Nanobody mutations at a modelled interface with 4a-hydroxytetrahydrobiopterin dehydratase

The target is 4a-hydroxytetrahydrobiopterin dehydratase from an Armatimonadota bacterium, possibly a single domain of it.

Target sequence: MMTCLSEDEATTRLQGLPGWRICEEGIRKTYAFRSFREAIEFTQAVAEIAEAYKHVPLIEIRRNEVTITFPPQGGCGISDLDIALATHMDLAQE

Starting nanobody, numbered sequentially along the chain: QVQLQESGGGLVQAGGSLRLSCAASGSSVSNEFMGWYRQAPGKQREFVAISRGDTTTVAGSVKGRFTISRDNAKNTVYLQMNSLEPEDTAVYYCNVFLNLQLYWGQGTQVTVSA

In silico complex, binder last:
Amino acid sequence: MMTCLSEDEATTRLQGLPGWRICEEGIRKTYAFRSFREAIEFTQAVAEIAEAYKHVPLIEIRRNEVTITFPPQGGCGISDLDIALATHMDLAQE
Amino acid sequence: QVQLQESGGGLVQAGGSLRLSCAASGSSVSNEFMGWYRQAPGKQREFVAISRGDTTTVAGSVKGRFTISRDNAKNTVYLQMNSLEPEDTAVYYCNVFLNLQLYWGQGTQVTVSA
């Protein structure tokens, strides 16, 4: 179901996703909101999309910030599903 | 490059139904994530529905009223909207995730009158 990206593919694609970074734990972004309520609403949208993709990230909520991490899994460092979900999550913050 | 064209929007009275279509051309989308978002005047864009293969999910706000489906032979995804309410008034956008990026349609207006 999931396609592993080469190091070059992943680097190129993340240049188009502002704020997403490669780290030891996979790819990660922290979203900031004006209120805790907005952070929770974003998290609910993330959950719905992640379930639809059957690809659930690590989610950390710290007051009005939400950190999303897609760790390596399925033998992949970074996958096409990671990029798909990162893209949708950026849209959900808008 | 894939291109998406929405259709089926329009004016409908509350309680009515509409079926939106999103036809893809330029590439097959049969195994790709396709979905619907909407944006009402003065509001943020909001997730409505997504489908891939046999898996479908709709947003909680439209559960029980909206259904996403697809016809792979026509390279098309549908959004069946039932029991429409004025709050469903928005521009509805289709999207597909393909080649590691999102492609969007131009949107179709749905207006639900009281």
């Amino acid at each position: 179901m999931m396609t592993c990206l080469s190091e070059d593919e992943a680097t190129t694609r993340l240049q188009g996703l502002p704020g997403w970074r490669i780290c030891e734990e996979g790819i990660r972004k922290t979203y900031a909101f004006r209120s805790f309520r907005e952070a929770i609403e974003f998290t609910q949208a993330v959950a719905e999309i992640a379930e639809a993709y059957k690809h659930v990230p690590l989610i950390e909520i710290r007051r009005n910030e939400v950190t999303i991490t897609f760790p390596p899994q399925g033998g992949c460092g970074i996958s096409d599903l990671d990029i798909a979900l990162a893209t949708h999550m950026d849209l959900a913050q808008e | 490059q894939v291109q998406l064209q929405e259709s089926g929007g329009g004016l409908v009275q509350a309680g009515g139904s509409l079926r939106l279509s999103c036809a893809a051309s330029g590439s097959s989308v049969s195994n790709e994530f396709m979905g619907w978002y909407r944006q009402a005047p003065g509001k943020q864009r909001e997730f409505v529905a997504i489908s891939r293969g046999d898996t479908t999910t709709v947003a909680g706000s439209v559960k029980g009223r909206f259904t996403i489906s697809r016809d792979n032979a026509k390279n098309t995804v549908y959004l069946q909207m039932n029991s429409l309410e004025p709050e469903d008034t928005a521009v509805y956008y289709c999207n597909v995730f393909l080649n590691l990026q999102l492609y969007w349609g131009q949107g179709t207006q749905v207006t639900v009158s009281a």

All structures and changes in binding described here are computed predictions rather than measurements.

Design 1 adds Phe33Ile/Ala59Phe/Leu102Ile to the starting nanobody, and predicted affinity decreases sharply. Before mutation, Phe33 in CDR1 lies against target Tyr53 and Leu81, Ala59 in CDR2 grazes target Glu48, and Leu102 in CDR3 rests on target Thr87 and His88. The variant cannot be placed reliably on the target. Two packing side chains change shape and a small one becomes bulky, so the cause is ambiguous. The starting nanobody remains the working design.

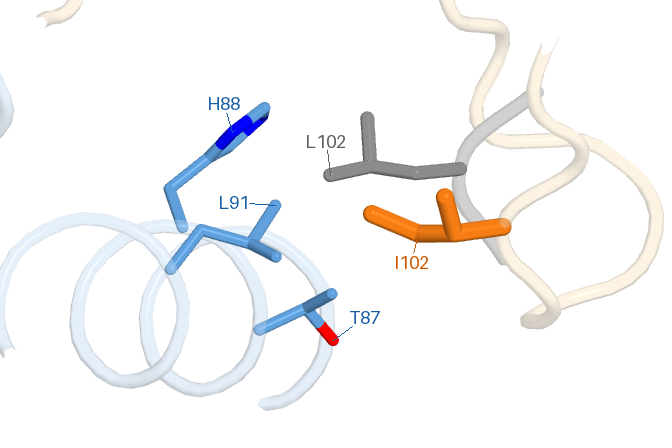
Leu102Ile beside target Thr87, His88 and Leu91, with the old side chain in gray, the new one in orange and target residues in blue. Throughout, dashed lines are the polar contacts of just the one model drawn; the text goes by what most predictions agree on, which may be fewer bonds.

With Phe33Val/Ile50Leu/Thr57Trp, the modelled interaction gets much weaker. In the working design, Ile50 in CDR2 covers Ala52 and Tyr53 on a target helix, and Thr57 in the same loop also meets Ala52. Valine may fall short of the surface that Phe33 reaches, and tryptophan may crowd the helix, but no dependable pose emerges to test either idea.

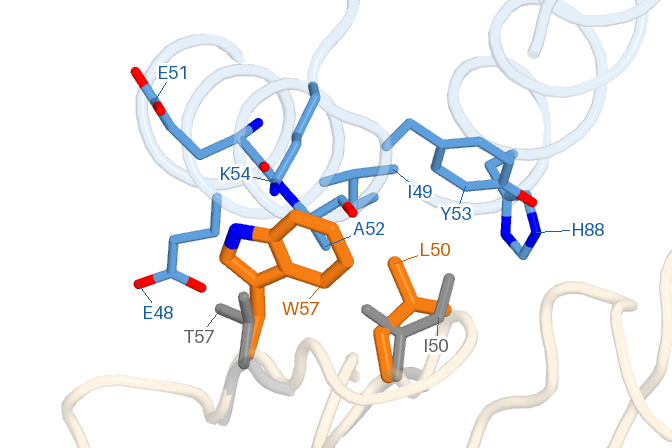
Ile50Leu and Thr57Trp, overlaid on the earlier pose, near target Ala52 and Tyr53.

Design 3 carries Phe97Leu alone and has lower predicted affinity. Phe97 in CDR3 sits on target Ile83 and Ala84, a nonpolar patch of helix. Leucine is also hydrophobic, yet its placement is uncertain, which suggests that this patch needs the size or flat face of the ring.

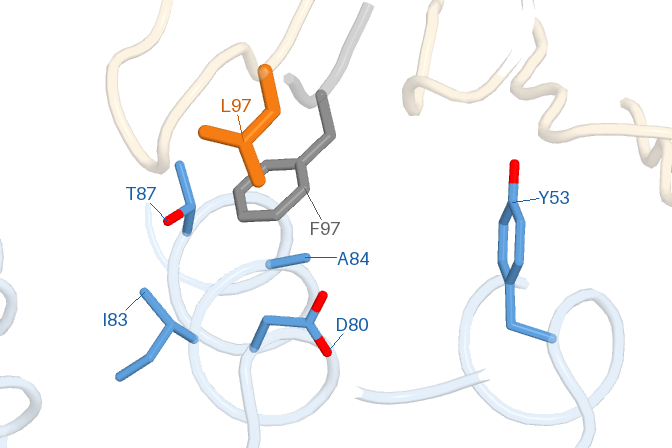
Phe97Leu near target Asp80, Ile83, Ala84 and Thr87.

Ile50Phe also weakens the modelled interaction. It puts a ring where isoleucine meets target Ala52 and Tyr53, and the complex is no longer well defined. The ring may be hard to accommodate in this setting, with the binder's Phe33 already leaning on the same target tyrosine.

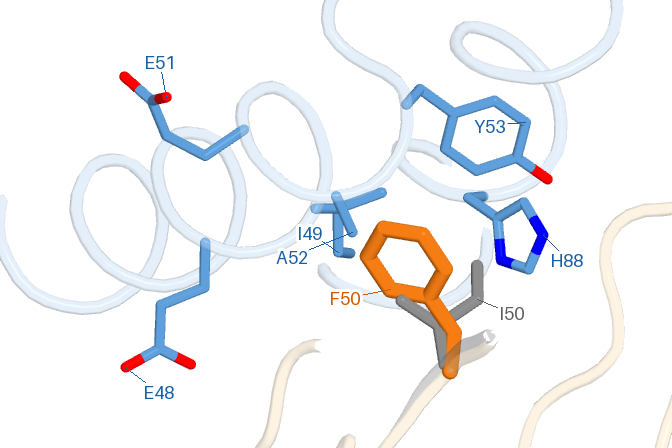
Ile50Phe, overlaid on the earlier pose, near target Ile49, Ala52 and Tyr53.

For Phe33Tyr/Ile50Lys/Phe97Tyr, the decrease in predicted affinity is large. The original side chains make nonpolar contacts with target Ala52, Tyr53, Leu81, Ile83 and Ala84, and the mutations bring two hydroxyls and a charge to that surface. Burying polar groups without partners is generally costly, a plausible explanation here, although the new contacts are unresolved.

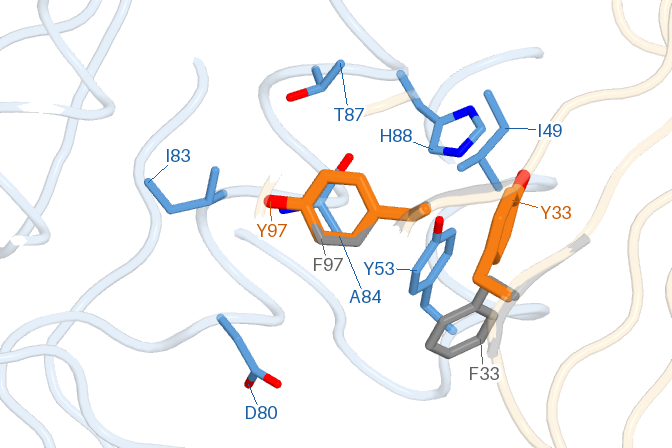
Phe33Tyr and Phe97Tyr, overlaid on the earlier pose, near target Tyr53, Ile83 and Ala84.

Design 6 combines Thr57Val/Val58Tyr/Gln101Glu, and the modelled interaction gets weaker. Of the residues replaced, only Thr57 packs against the target, at Ala52. Val58 in CDR2 has no lasting contact, and Gln101 in CDR3 just brushes target Arg13. The variant finds no settled position, and these sparse contacts do not explain the loss.

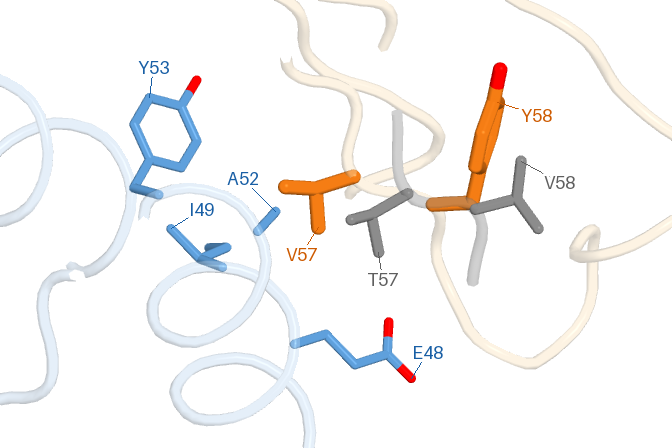
Thr57Val and Val58Tyr near target Glu48, Ile49, Ala52 and Tyr53.

Predicted affinity falls steeply with Phe33Val/Ile50Leu/Leu100Glu. Leu100 in CDR3 normally nestles among target Leu5, Arg13 and Asp80. A glutamate could in principle pair with the arginine, but it would also approach the aspartate and give up hydrophobic contact with Leu5. No reliable pose shows which happens. The other two mutations also occur in design 2, so they may account for much of both losses.

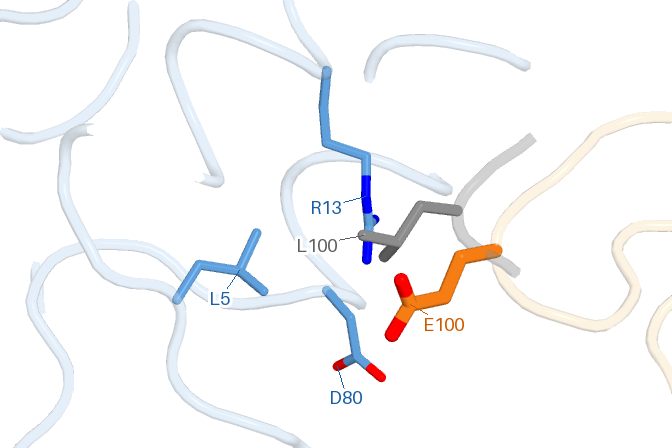
Leu100Glu near target Leu5, Arg13 and Asp80.

Ser28Asp/Asn99Asp/Gln101Glu leaves predicted affinity essentially unchanged. Position 28 in CDR1 has no steady target contact with either side chain. In CDR3, Asp99 makes a backbone hydrogen bond to target Arg13 that Asn99 lacks, and Glu101 turns a glancing contact with that arginine into a salt bridge. The charges are complementary, but the cost of stripping water from them may cancel the gain. These mutations are not kept.

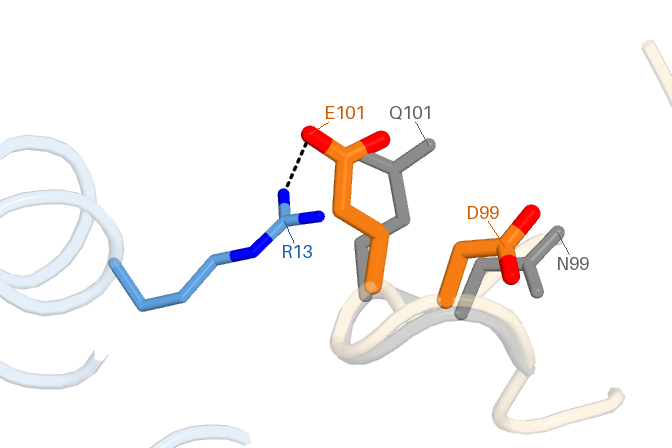
Asn99Asp and Gln101Glu beside target Arg13.

Design 9 tests Thr57Val alone, and the modelled interaction is about as strong as before. Replacing the hydroxyl with a methyl group shifts this residue's contact from target Ala52 to Ile49. Elsewhere, binder Phe33, Ile50 and Phe97 pick up target Ala84, His88 and Thr87, respectively, while Leu102 loses His88. The packing rearranges without net benefit, and Thr57 stays. Since Gln101Glu is also tolerated in design 8, suspicion for the loss in design 6 falls on Val58Tyr or on the combination.

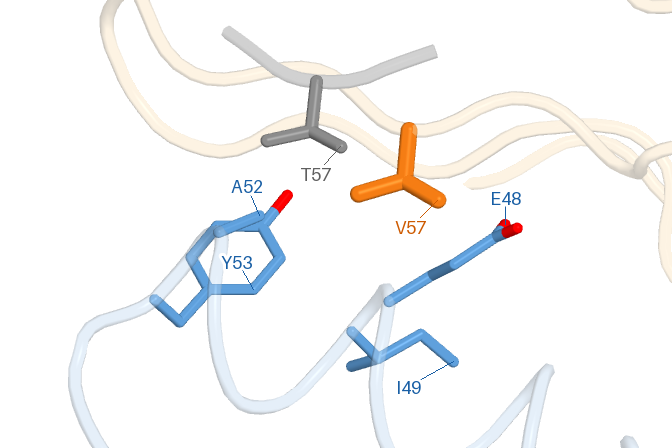
Thr57Val near target Glu48, Ile49, Ala52 and Tyr53.

Leu102Ala makes the modelled interaction far weaker. Leucine reaches across target Thr87 and His88, whereas alanine offers only a methyl group, and the nanobody loses its defined position. This single mutation marks Leu102 as a likely anchor, probably because it fills the space against that helix.

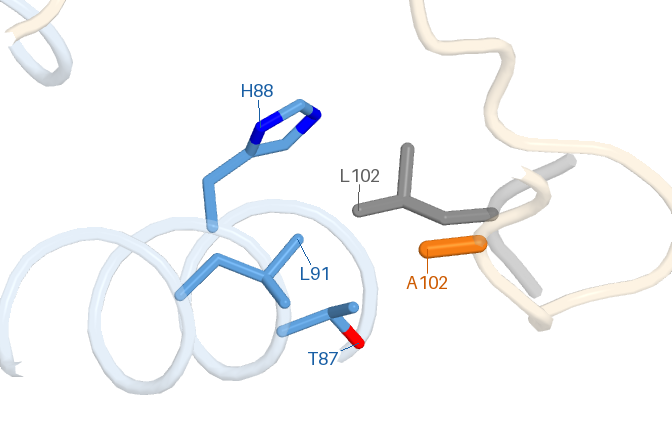
Leu102Ala near target Thr87, His88 and Leu91.

With Leu100Ala, predicted affinity decreases. Alanine is presumably too short to span target Leu5, Arg13 and Asp80 as leucine does, though its own contacts cannot be established. The penalty is smaller than for the same truncation at position 102.

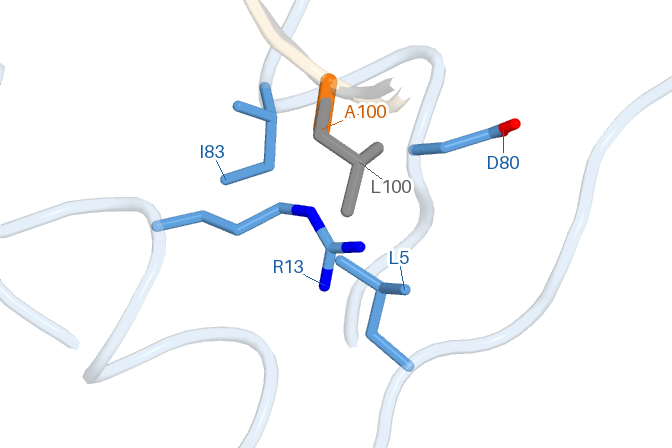
Leu100Ala near target Leu5, Arg13, Asp80 and Ile83.

Design 12, Phe33Ile/Leu100Met/Leu102Val, shows a large decrease in predicted affinity. All three positions stay hydrophobic, but their shapes change opposite target Tyr53 and Leu81, opposite Leu5, Arg13 and Asp80, and opposite Thr87 and His88, respectively. No convincing complex results. Hydrophobicity alone appears insufficient, although the responsible mutation cannot be singled out.

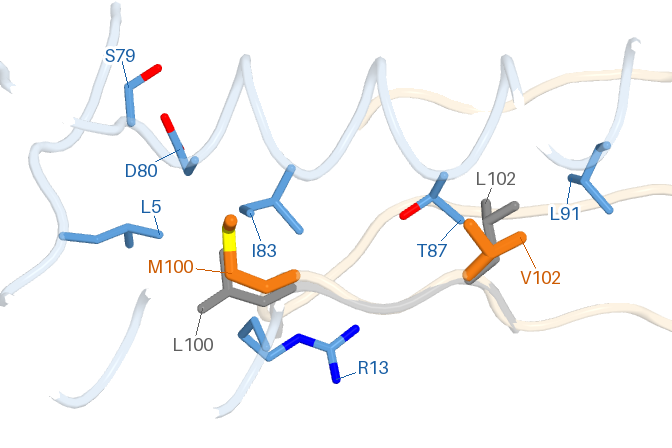
Leu100Met and Leu102Val, overlaid on the earlier pose, near target Leu5, Arg13, Asp80 and Thr87.

The modelled interaction weakens with Ile50Val/Thr55Ala/Thr57Arg, all in CDR2. Valine trims the side chain covering target Ala52 and Tyr53, alanine replaces a threonine that only skims target Lys54, and arginine brings a long, charged group to the contact with Ala52. Lost packing or crowding could each contribute, but the pose is too uncertain to tell.

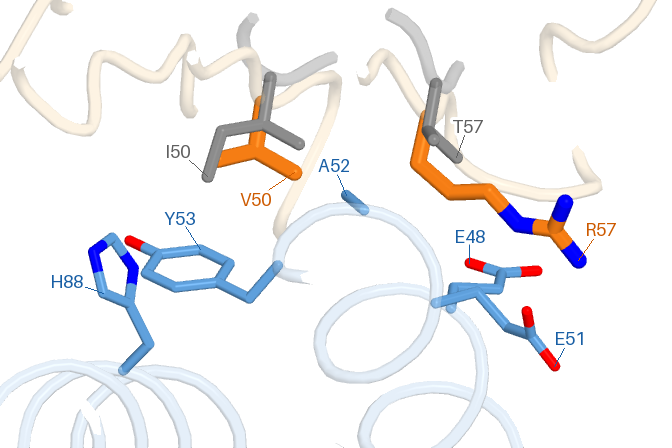
Ile50Val and Thr57Arg near target Glu48, Glu51, Ala52 and Tyr53.

Asn95Tyr has no appreciable effect on predicted affinity. At the base of CDR3, asparagine scarcely reaches target His88, while tyrosine packs against it. Binder Tyr37 and Leu102 already engage that histidine, so a further partner may add little. The starting nanobody is still the working design.

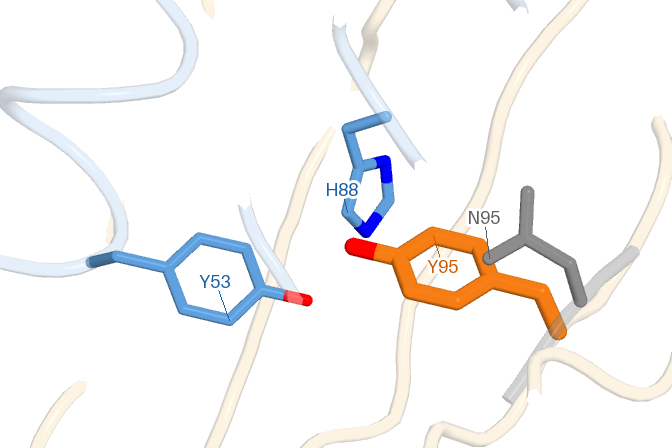
Asn95Tyr near target Tyr53 and His88.

With Leu100Pro, the modelled interaction becomes much weaker, and the nanobody has no clear placement. Proline lacks the reach of leucine toward target Leu5, Arg13 and Asp80. It also restricts the backbone and removes an amide hydrogen, so a distorted CDR3 could explain why it costs more than alanine does.

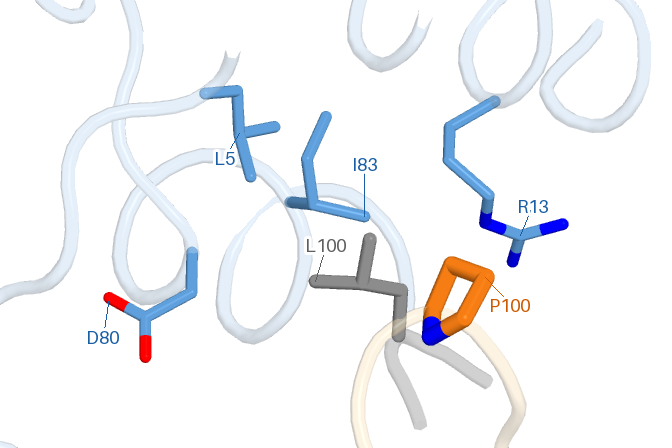
Leu100Pro, overlaid on the earlier pose, near target Leu5, Arg13, Asp80 and Ile83.

Design 16 introduces Phe33Met/Ile50Tyr/Ala59Ser, and predicted affinity increases greatly. Met33 keeps the contacts of phenylalanine with target Tyr53 and Leu81 and adds Asp80 and Ala84, as might be expected of a flexible chain that can follow an uneven surface. Tyr50 packs against target Tyr53, without the Ala52 contact of isoleucine. Ser59, like alanine, makes only marginal contact with target Glu48. Given the result of Ile50Phe, a ring at position 50 may need a slimmer residue at 33, or the tyrosine hydroxyl may matter. All three mutations pass into the working design.

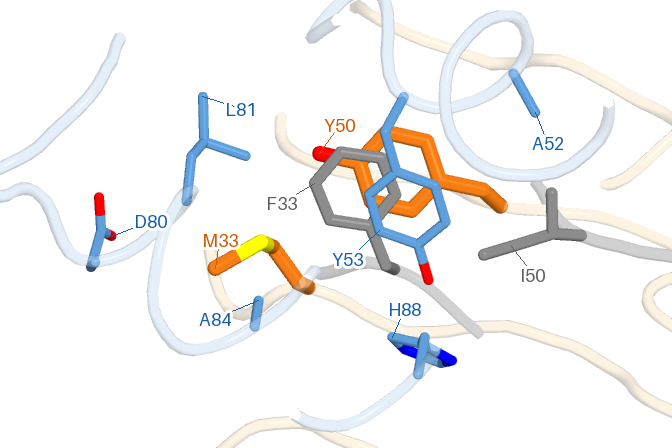
Phe33Met and Ile50Tyr near target Ala52, Tyr53, Asp80, Leu81 and Ala84.

Met33Phe, made in this new working design, sharply lowers predicted affinity. Methionine touches target Tyr53, Asp80, Leu81 and Ala84, whereas restoring phenylalanine leaves the pose undetermined. Tyr50 and Ser59 are therefore not enough without Met33, although methionine is not tested without them. As with Ile50Phe, rings at both 33 and 50 may compete for room around target Tyr53. Met33 is retained.

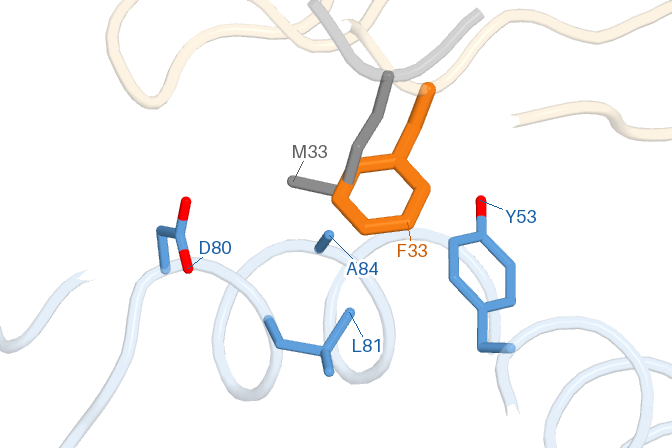
Met33Phe near target Tyr53, Asp80, Leu81 and Ala84.

Design 18 adds Thr57Ser, and the modelled interaction gets stronger. Threonine in the working design packs on target Ala52 and forms a hydrogen bond to its backbone, and serine does both with one methyl group fewer. Elsewhere, Tyr37 in the binder framework gains contact with target Leu91. The smaller side chain may let the nanobody settle more closely, but the unchanged local contacts do not themselves explain the gain. Ser57 joins the working design.

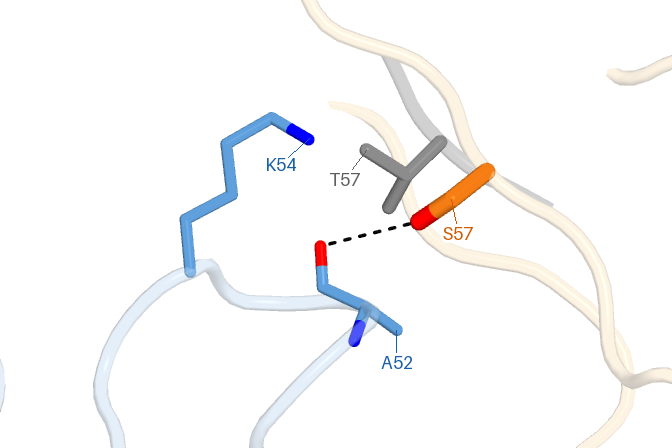
Thr57Ser near target Ala52 and Lys54.

Design 18 is the best overall. It differs from the start by Phe33Met/Ile50Tyr/Thr57Ser/Ala59Ser, has much higher predicted affinity and forms a confidently modelled interface.

Final nanobody: QVQLQESGGGLVQAGGSLRLSCAASGSSVSNEMMGWYRQAPGKQREFVAYSRGDTTSVSGSVKGRFTISRDNAKNTVYLQMNSLEPEDTAVYYCNVFLNLQLYWGQGTQVTVSA

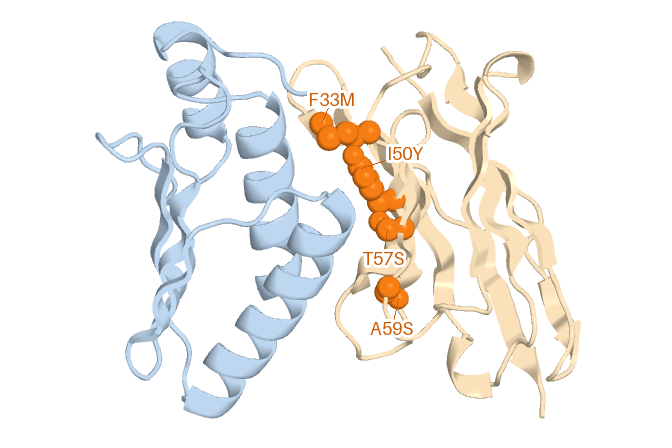
The whole final complex, with the target in pale blue, the binder in pale orange and the side chains that differ from the start as orange spheres.

The predictions favor a binder with closely fitted, mostly hydrophobic side chains against the target helices bearing Ala52 and Tyr53 and running from Asp80 to Leu91. In CDR3, they favor a phenylalanine ring at 97 over target Ile83 and Ala84, leucine at 100 among target Leu5, Arg13 and Asp80, and leucine at 102 against target Thr87 and His88. Around target Tyr53, the preferred arrangement pairs a flexible methionine at 33 with tyrosine at 50, while a small hydroxyl side chain at 57 bonds to the backbone of target Ala52.

Other binder residues support the final model, though their importance is untested. Tyr37 forms a hydrogen bond with target His88, Phe47 lies on target Ile49 and Ala52, and Trp104 rests on target Leu91. Arg45 and Arg52 form salt bridges with target Glu94 and Asp80, respectively.

The predictions argue against shrinking the side chains at 97, 100 or 102, placing proline at 100, or having rings at both 33 and 50. Short branched residues at 33 and very large ones at 57 appear only in combinations with lower predicted affinity, so they are suspect rather than individually ruled out. Adding acidic residues near target Arg13 or another ring against target His88 creates contacts but brings no predicted gain.